# Mutating a minibinder against anti-RNA polymerase sigma 70 factor

The target is the anti-RNA polymerase sigma 70 factor of Gammaproteobacteria.

Target sequence: MASTSPSATAQWQRIETLVQAWLDERQQLIVLLCTLQGVRGLSSREPQQKQLQQFCELLMDYISAGYFEVYRELVNEARHFHRENPALTHHILRQLDSSTDEALAFNADFENPGTCAELKAQLPQRISLLMQTLEERFALEDQLILSIHQQEPPLRQAMH

Starting binder sequence: SIMKELVRAFLKHLRRAAENTGSEELAAIARSLEASLRSDDNSVLVRAAREAFERSKEVLYVRN

Predicted starting complex, target first:
């Protein structure tokens, strides 16, 4: 309710902690993806199945946490601090759809027993495309965070 | 299977959201997604996950 109350500050700090933990997960995701990209380089090394499985699991966890925890809390924060912009929020969230679909398709392709030779040969290209797709997703997510959460608790605005 | 583990990760977050919001609709979506784990068919699991995701997004961000 009040933008300067201890309750408002505690709420803001809780969301900051949530966002930071989630962004730490994003960093781990990027590291794993870069590792997979190194396997696809000029070396003759084959992708390790365990690294692919770890990446796919983390990717699903990251996407799920985003939709069901982080974005939800950001929308609630905007409401609590009277900074709602539902048109922008819905626009950004709709723009995430294609990267969600690509992530699910990637995970499904590498779960299929006996993944065909064509799919295995395409893995380096699929990793590069997924990286580009995720960079676009991360930019949209950052736009959402910047529009809602980047401000310090609104202490100065409470004077009016 | 790997796809089942991915569904379980999704289910974990969906259940948490249902608890935190008190949403019976999200809880029902979670139960439906959990039921898909009885299948060993990856195409069934992928379809269930996409459907649960789209329905959950509508509950949280679009119409309720």
């Amino acid at each position: 309710m009040a933008s300067t109350s201890p309750s408002a500050t505690a709420q803001w700090q809780r969301i900051e902690t949530l966002v930071q933990a989630w962004l730490d997960e994003r960093q781990q995701l990027i590291v794993l993806l870069c590792t997979l990209q190194g396997v696809r380089g000029l070396s003759s090394r084959e992708p390790q199945q365990k690294q692919l499985q770890q990446f796919c699991e983390l990717l699903m966890d990251y996407i799920s946490a985003g939709y069901f925890e982080v974005y939800r809390e950001l929308v609630n924060e905007a409401r609590h601090f009277h900074r709602e912009n539902p048109a922008l929020t819905h626009h950004i969230l709709r723009q995430l759809d294609s990267s969600t679909d690509e992530a699910l398709a990637f995970n499904a392709d590498f779960e299929n027993p006996g993944t065909c030779a064509e799919l295995k040969a395409q893995l380096p290209q699929r990793i590069s495309l997924l990286m580009q797709t995720l960079e676009e997703r991360f930019a949209l997510e950052d736009q959402l965070i910047l529009s809602i959460h980047q401000q310090e608790p609104p202490l100065r605005q409470a004077m009016h | 299977s790997i796809m089942k583990e991915l569904v379980r990760a999704f289910l974990k977050h969906l259940r948490r959201a249902a608890e935190n919001t008190g949403s019976e609709e999200l809880a029902a979506i979670a139960r439906s997604l959990e039921a898909s784990l009885r299948s060993d068919d990856n195409s069934v699991l992928v379809r269930a996950a996409r459907e649960a995701f789209e329905r959950s997004k509508e509950v949280l961000y679009v119409r309720n």

All structures and effects on binding described here are computed, and none has been tested by experiment.

## Step 1: T21D

Relative to the starting design, our first incumbent, T21D seems to leave predicted complex formation unaffected. In binder helix 1, T21 only grazes target R72, whereas aspartate forms a salt bridge with it. Binder F53 also gains contact with target L104. The charge pair may only repay the cost of displacing water, and the mutation is not kept.

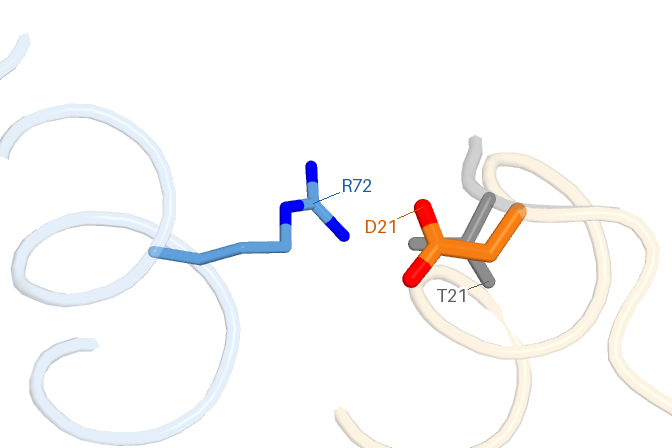
T21D beside target R72, with the old side chain gray, the new one orange and target residues blue. Here and below, any dashes link polar atoms that lie close in one sampled model; only those that persist from model to model count as bonds in the text.

## Step 2: N42D

If N42D is applied to the binder, binding is expected to go down. N42, in binder helix 3, lightly touches target E111 and N112, and the variant has no reliable modelled pose. A plausible reason is that the new carboxylate repels target E111. The incumbent stays.

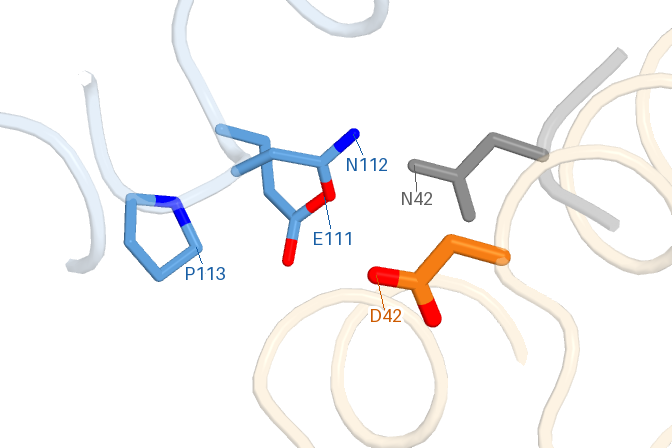
N42D with target E111, N112 and P113.

## Step 3: L14V+A17I

The L14V+A17I variant, modelled with the target, is seemingly a weaker binder. Both original residues lie in helix 1 and rest against target F68, but the variant cannot be placed with confidence. Beta-branched side chains may fit that ring poorly or strain the helix. We cannot separate the two mutations, and neither is kept.

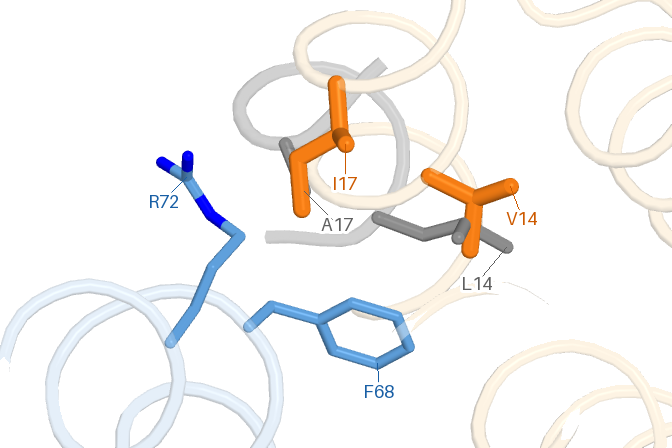
L14V+A17I with target F68 and R72.

## Step 4: M3N+Y61T

The M3N+Y61T substitutions reduce predicted affinity. Binder M3, in helix 1, touches target E111 and hydrogen-bonds to it through the backbone. Binder Y61, in helix 3, lies against target Y71, R72, V75 and L93 and hydrogen-bonds to the backbone of target Y67 and R72. No dependable pose emerges for the variant. Threonine is probably too short to replace tyrosine, although M3N may share the blame. Both are dropped.

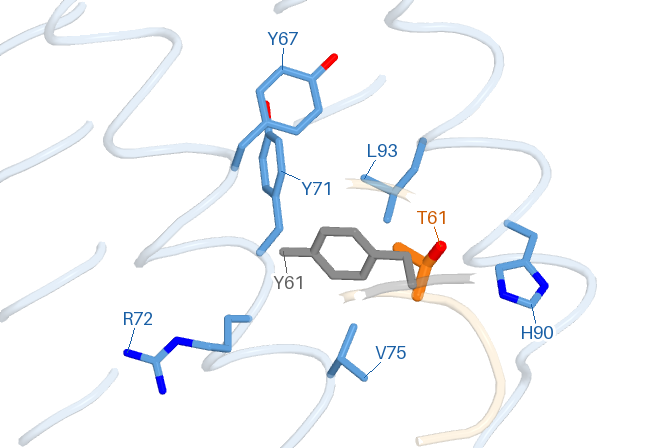
Y61T with target Y67, Y71, R72, V75, H90 and L93.

## Step 5: F10Y

Relative to the incumbent, F10Y is predicted to disfavor complex formation. F10, in binder helix 1, contacts target M60 and F68, while the tyrosine variant's placement is uncertain. The hydroxyl adds length and polarity where these hydrophobic neighbors may accommodate neither. The incumbent is unchanged.

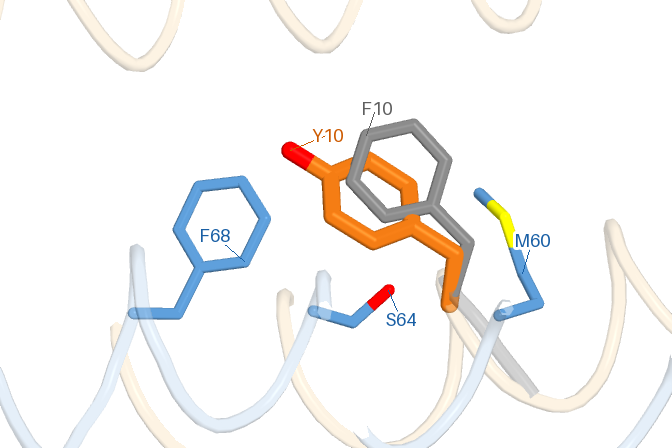
F10Y laid onto the earlier design's pose, with target M60, S64 and F68.

## Step 6: S56I

With S56I applied, computed binding goes down. The small S56 of binder helix 3 already sits against target F68, and isoleucine yields no convincing pose. Extra hydrophobic surface helps only where there is room, and here there may be too little. Serine stays.

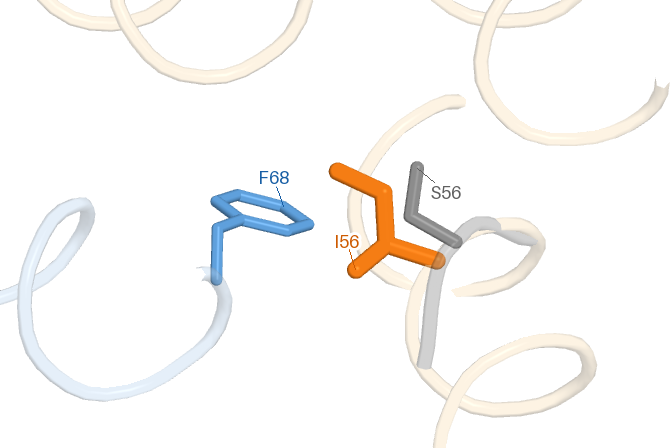
S56I laid onto the earlier design's pose, with target F68.

## Step 7: F10V

Modelled in complex, the F10V variant appears to be a far stronger binder. Valine retains the contact with target F68 and gives up the one with target M60. Elsewhere, binder L60 trades target F68 for R72, while binder M3 and R50 stop packing against target E111 and L104, respectively.

These contacts alone do not explain so large a gain. Since tyrosine fares worse and valine much better, we may infer that an aromatic ring crowds this position. The F10V variant becomes the incumbent.

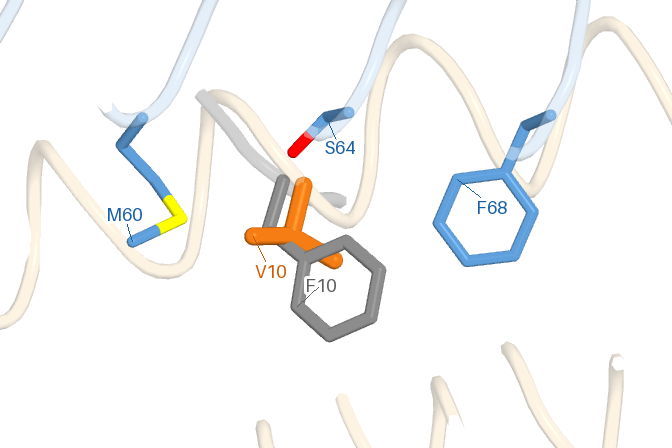
F10V with target M60, S64 and F68.

## Step 8: N64S

The N64S substitution is about neutral for predicted affinity. N64, in the binder's terminal loop, hydrogen-bonds to target R79, which the shorter serine scarcely reaches. Binder I2 and M3 gain packing with target Q53 and E111, respectively. Perhaps these changes compensate, or a bond at the chain's end is worth little. We retain N64.

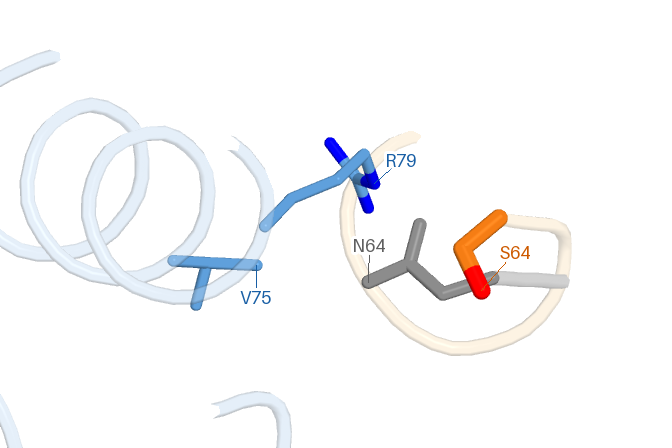
N64S with target V75 and R79.

## Step 9: A9Q+N42V

Compared with the incumbent, A9Q+N42V seems to strongly disfavor the modelled complex. In binder helix 1, A9 brushes target D61 and S64, and glutamine adds only a glancing contact with target E57. In helix 3, N42 lightly touches target A108 and E111, while valine brushes only A108. Such small changes neither explain the loss nor assign it to one mutation. Both are dropped.

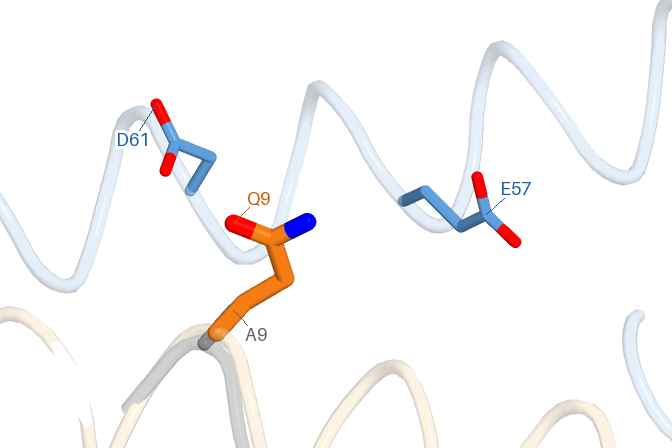
A9Q with target E57 and D61.

## Step 10: N42V

If N42V is applied alone, binding is predicted to fall steeply. Yet valine packs more closely against target A108 and E111 than asparagine does. With aspartate also unfavorable, the position seems to need a neutral polar amide that can donate a hydrogen bond. N42V is thus sufficient for a large loss, which leaves the effect of A9Q unknown. The incumbent stands.

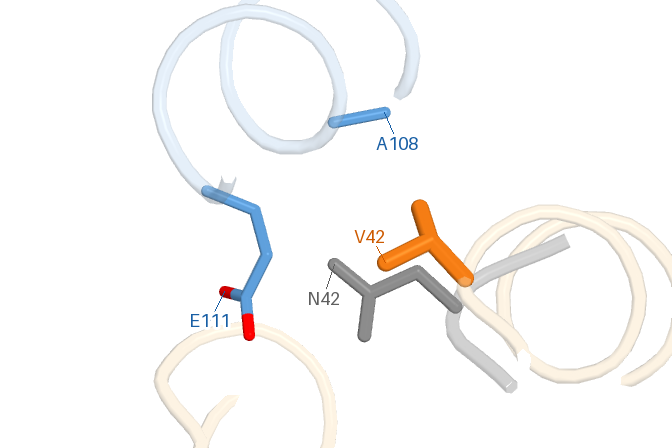
N42V with target A108 and E111.

## Step 11: F53A

The F53A variant is modelled as a far weaker binder. From binder helix 3, F53 reaches a broad, largely hydrophobic surface formed by target M60, I63, S64, Y67, F68, T100 and L104. A methyl group cannot span it, and the variant has no trustworthy pose. The ring is probably a central anchor, and it stays.

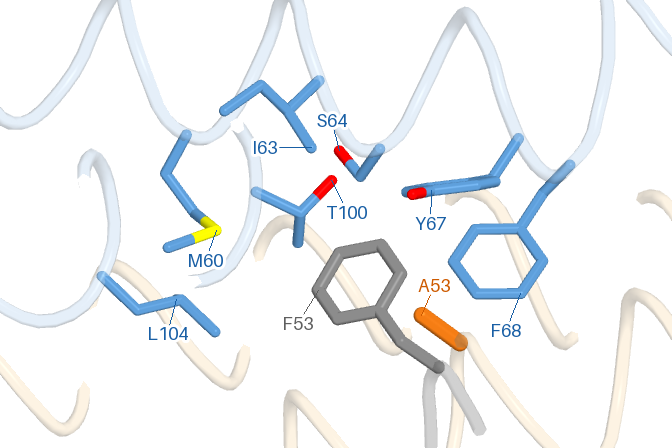
F53A with target M60, I63, S64, Y67, F68, T100 and L104.

## Step 12: L14F+A17V

The L14F+A17V substitutions greatly reduce predicted affinity. Both binder side chains grow where the originals already meet target F68, and the complex is no longer modelled reliably. Crowding is a reasonable inference. This pair and L14V+A17I both put a larger, branched residue at position 17, but neither isolates it. We keep L14 and A17.

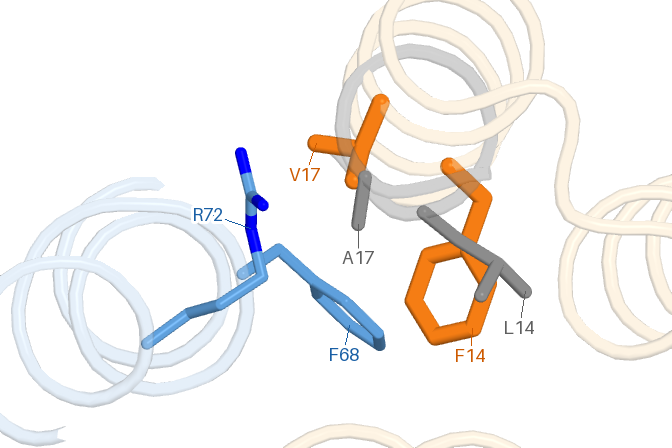
L14F+A17V with target F68 and R72.

## Step 13: K12H+H13Y

Relative to the incumbent, K12H+H13Y is predicted to disfavor complex formation. In binder helix 1, K12 forms a salt bridge with target D61, whereas histidine there finds no lasting partner. At position 13, tyrosine keeps the hydrogen bond to target D61 and packs more broadly, but loses the bond to target E69. Binder T21 also loses its packing against target R72. Either mutation could be responsible, and neither is kept.

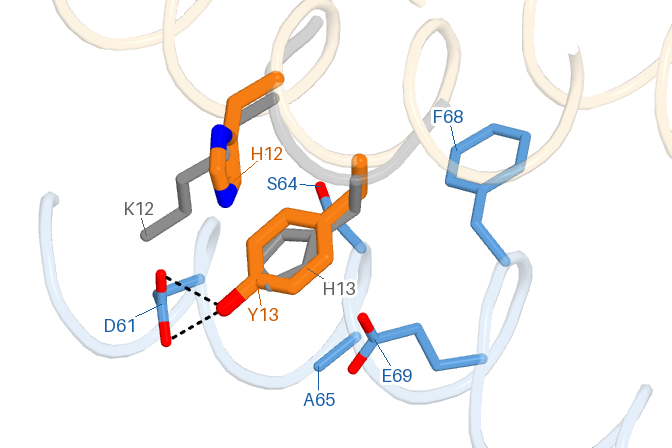
K12H+H13Y with target D61, S64, A65, F68 and E69.

## Step 14: H13F

If H13F is applied, binding is expected to stay roughly flat. Phenylalanine cannot make histidine's hydrogen bonds to target D61 and E69, but it lies against both, along with target S64, A65 and F68. Packing apparently makes up for the bonds. This hints that the previous loss comes from K12H, although tyrosine's hydroxyl could also matter. H13 remains.

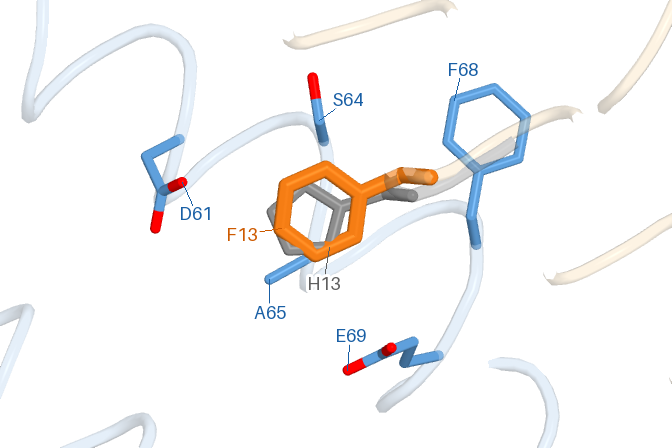
H13F with target D61, S64, A65, F68 and E69.

## Step 15: R50N+N64Y

The R50N+N64Y variant, modelled with the target, is seemingly a much weaker binder. R50, in binder helix 3, forms a salt bridge with target D101, while asparagine merely skims target L104. At the binder's end, Y64 keeps the hydrogen bond to target R79, meets target V75 and makes a backbone hydrogen bond to target H90. The pose shifts, and binder Y61 loses target V75. The missing salt bridge, the rearrangement or both may be at fault. The pair is discarded.

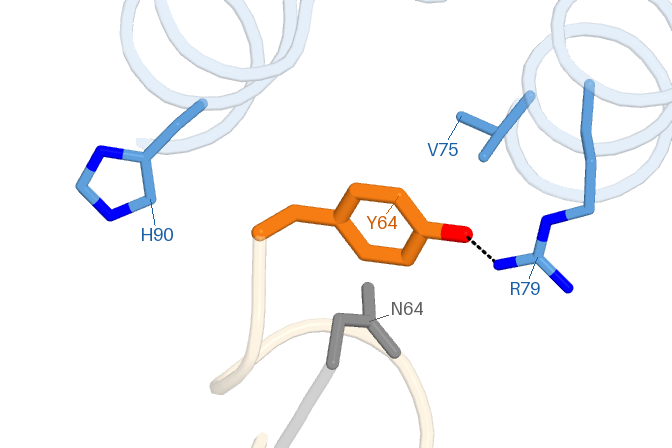
N64Y with target V75, R79 and H90, the old binder laid onto the new pose.

## Step 16: R16K

The R16K substitution is essentially neutral for computed affinity. In binder helix 1, either side chain lies against target E69 and forms a salt bridge with it. A flexible positive residue seems to be enough, and the incumbent keeps R16.

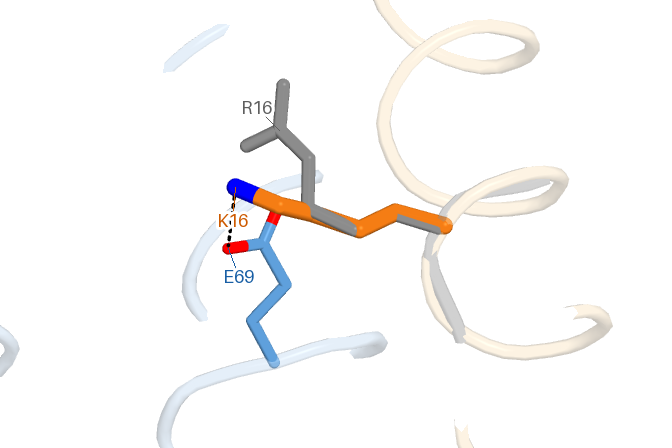
R16K with target E69.

## Step 17: N20E+K57Y

Relative to the incumbent, N20E+K57Y seems to favor complex formation in the model. In binder helix 1, N20 hardly reaches target R72, but glutamate forms a salt bridge with it, despite the like charge of target E73 nearby. In helix 3, replacing K57 sacrifices a salt bridge with target D97. Tyrosine keeps the contact with target Y67, extends to target L93 and R94, and hydrogen-bonds to target H90. Either mutation could supply the gain, and both enter the new incumbent.

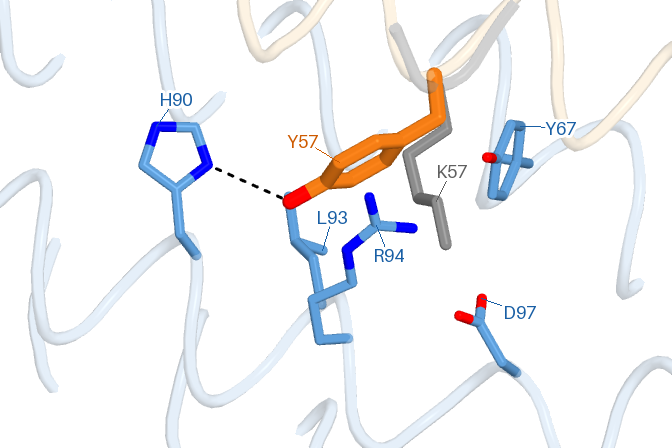
K57Y with target Y67, H90, L93, R94 and D97.

## Step 18: L6T

If L6T is applied, predicted binding goes up. L6, in binder helix 1, contacts target C56, E57, M60 and N107. Threonine still rests against M60 and now hydrogen-bonds to N107. Binder I2 gains contact with target C56 and N107, and binder M3 with target N107. The smaller residue may help both through its hydroxyl and by letting its neighbors settle closer. L6T is carried forward.

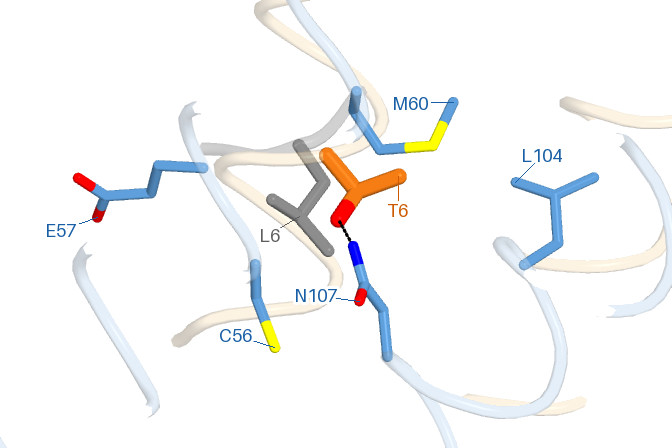
L6T with target C56, E57, M60, L104 and N107.

## The resulting design

The best design carries L6T+F10V+N20E+K57Y. It is predicted to bind far better than the start, and its interface is modelled with confidence.

Final binder sequence: SIMKETVRAVLKHLRRAAEETGSEELAAIARSLEASLRSDDNSVLVRAAREAFERSYEVLYVRN

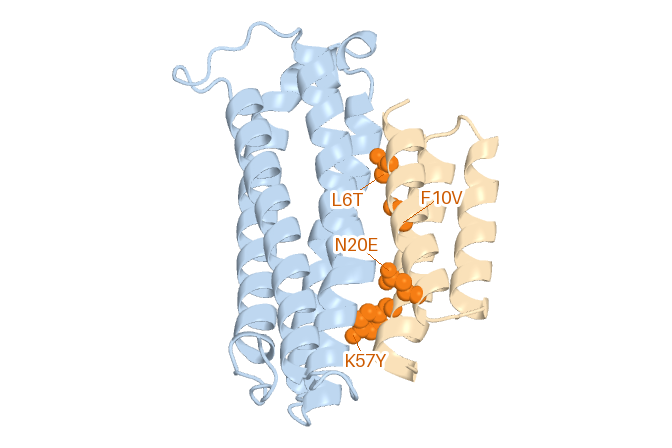
The whole final complex, with the target pale blue, the binder pale orange and side chains that differ from the start as orange spheres.

## What this target wants from a binder

The predictions favor a close fit around target F68. Binder F53 appears to supply the aromatic anchor, while binder V10, L14, A17 and S56 also meet that target ring. Position 10 does best with a compact hydrophobic residue. Further along helix 3, binder Y57 and Y61 combine ring packing with hydrogen bonds around target Y67, R72, H90 and L93.

Around this core, the favored design matches charges: binder K12 with target D61, binder R16 with target E69, binder E20 with target R72, and binder R50 with target D101. Neutral polar residues suit binder positions 6 and 42, which in the final model hydrogen-bond to target N107 and to target A108 and E111, respectively. T21D, H13F, R16K and N64S appear tolerated but offer no clear gain.

The predictions argue against removing the F53 ring, adding bulk around target F68, or replacing N42 with an acidic or hydrophobic residue. Less certainly, because the evidence comes from paired mutations, they also argue against giving up binder K12, R50 or Y61.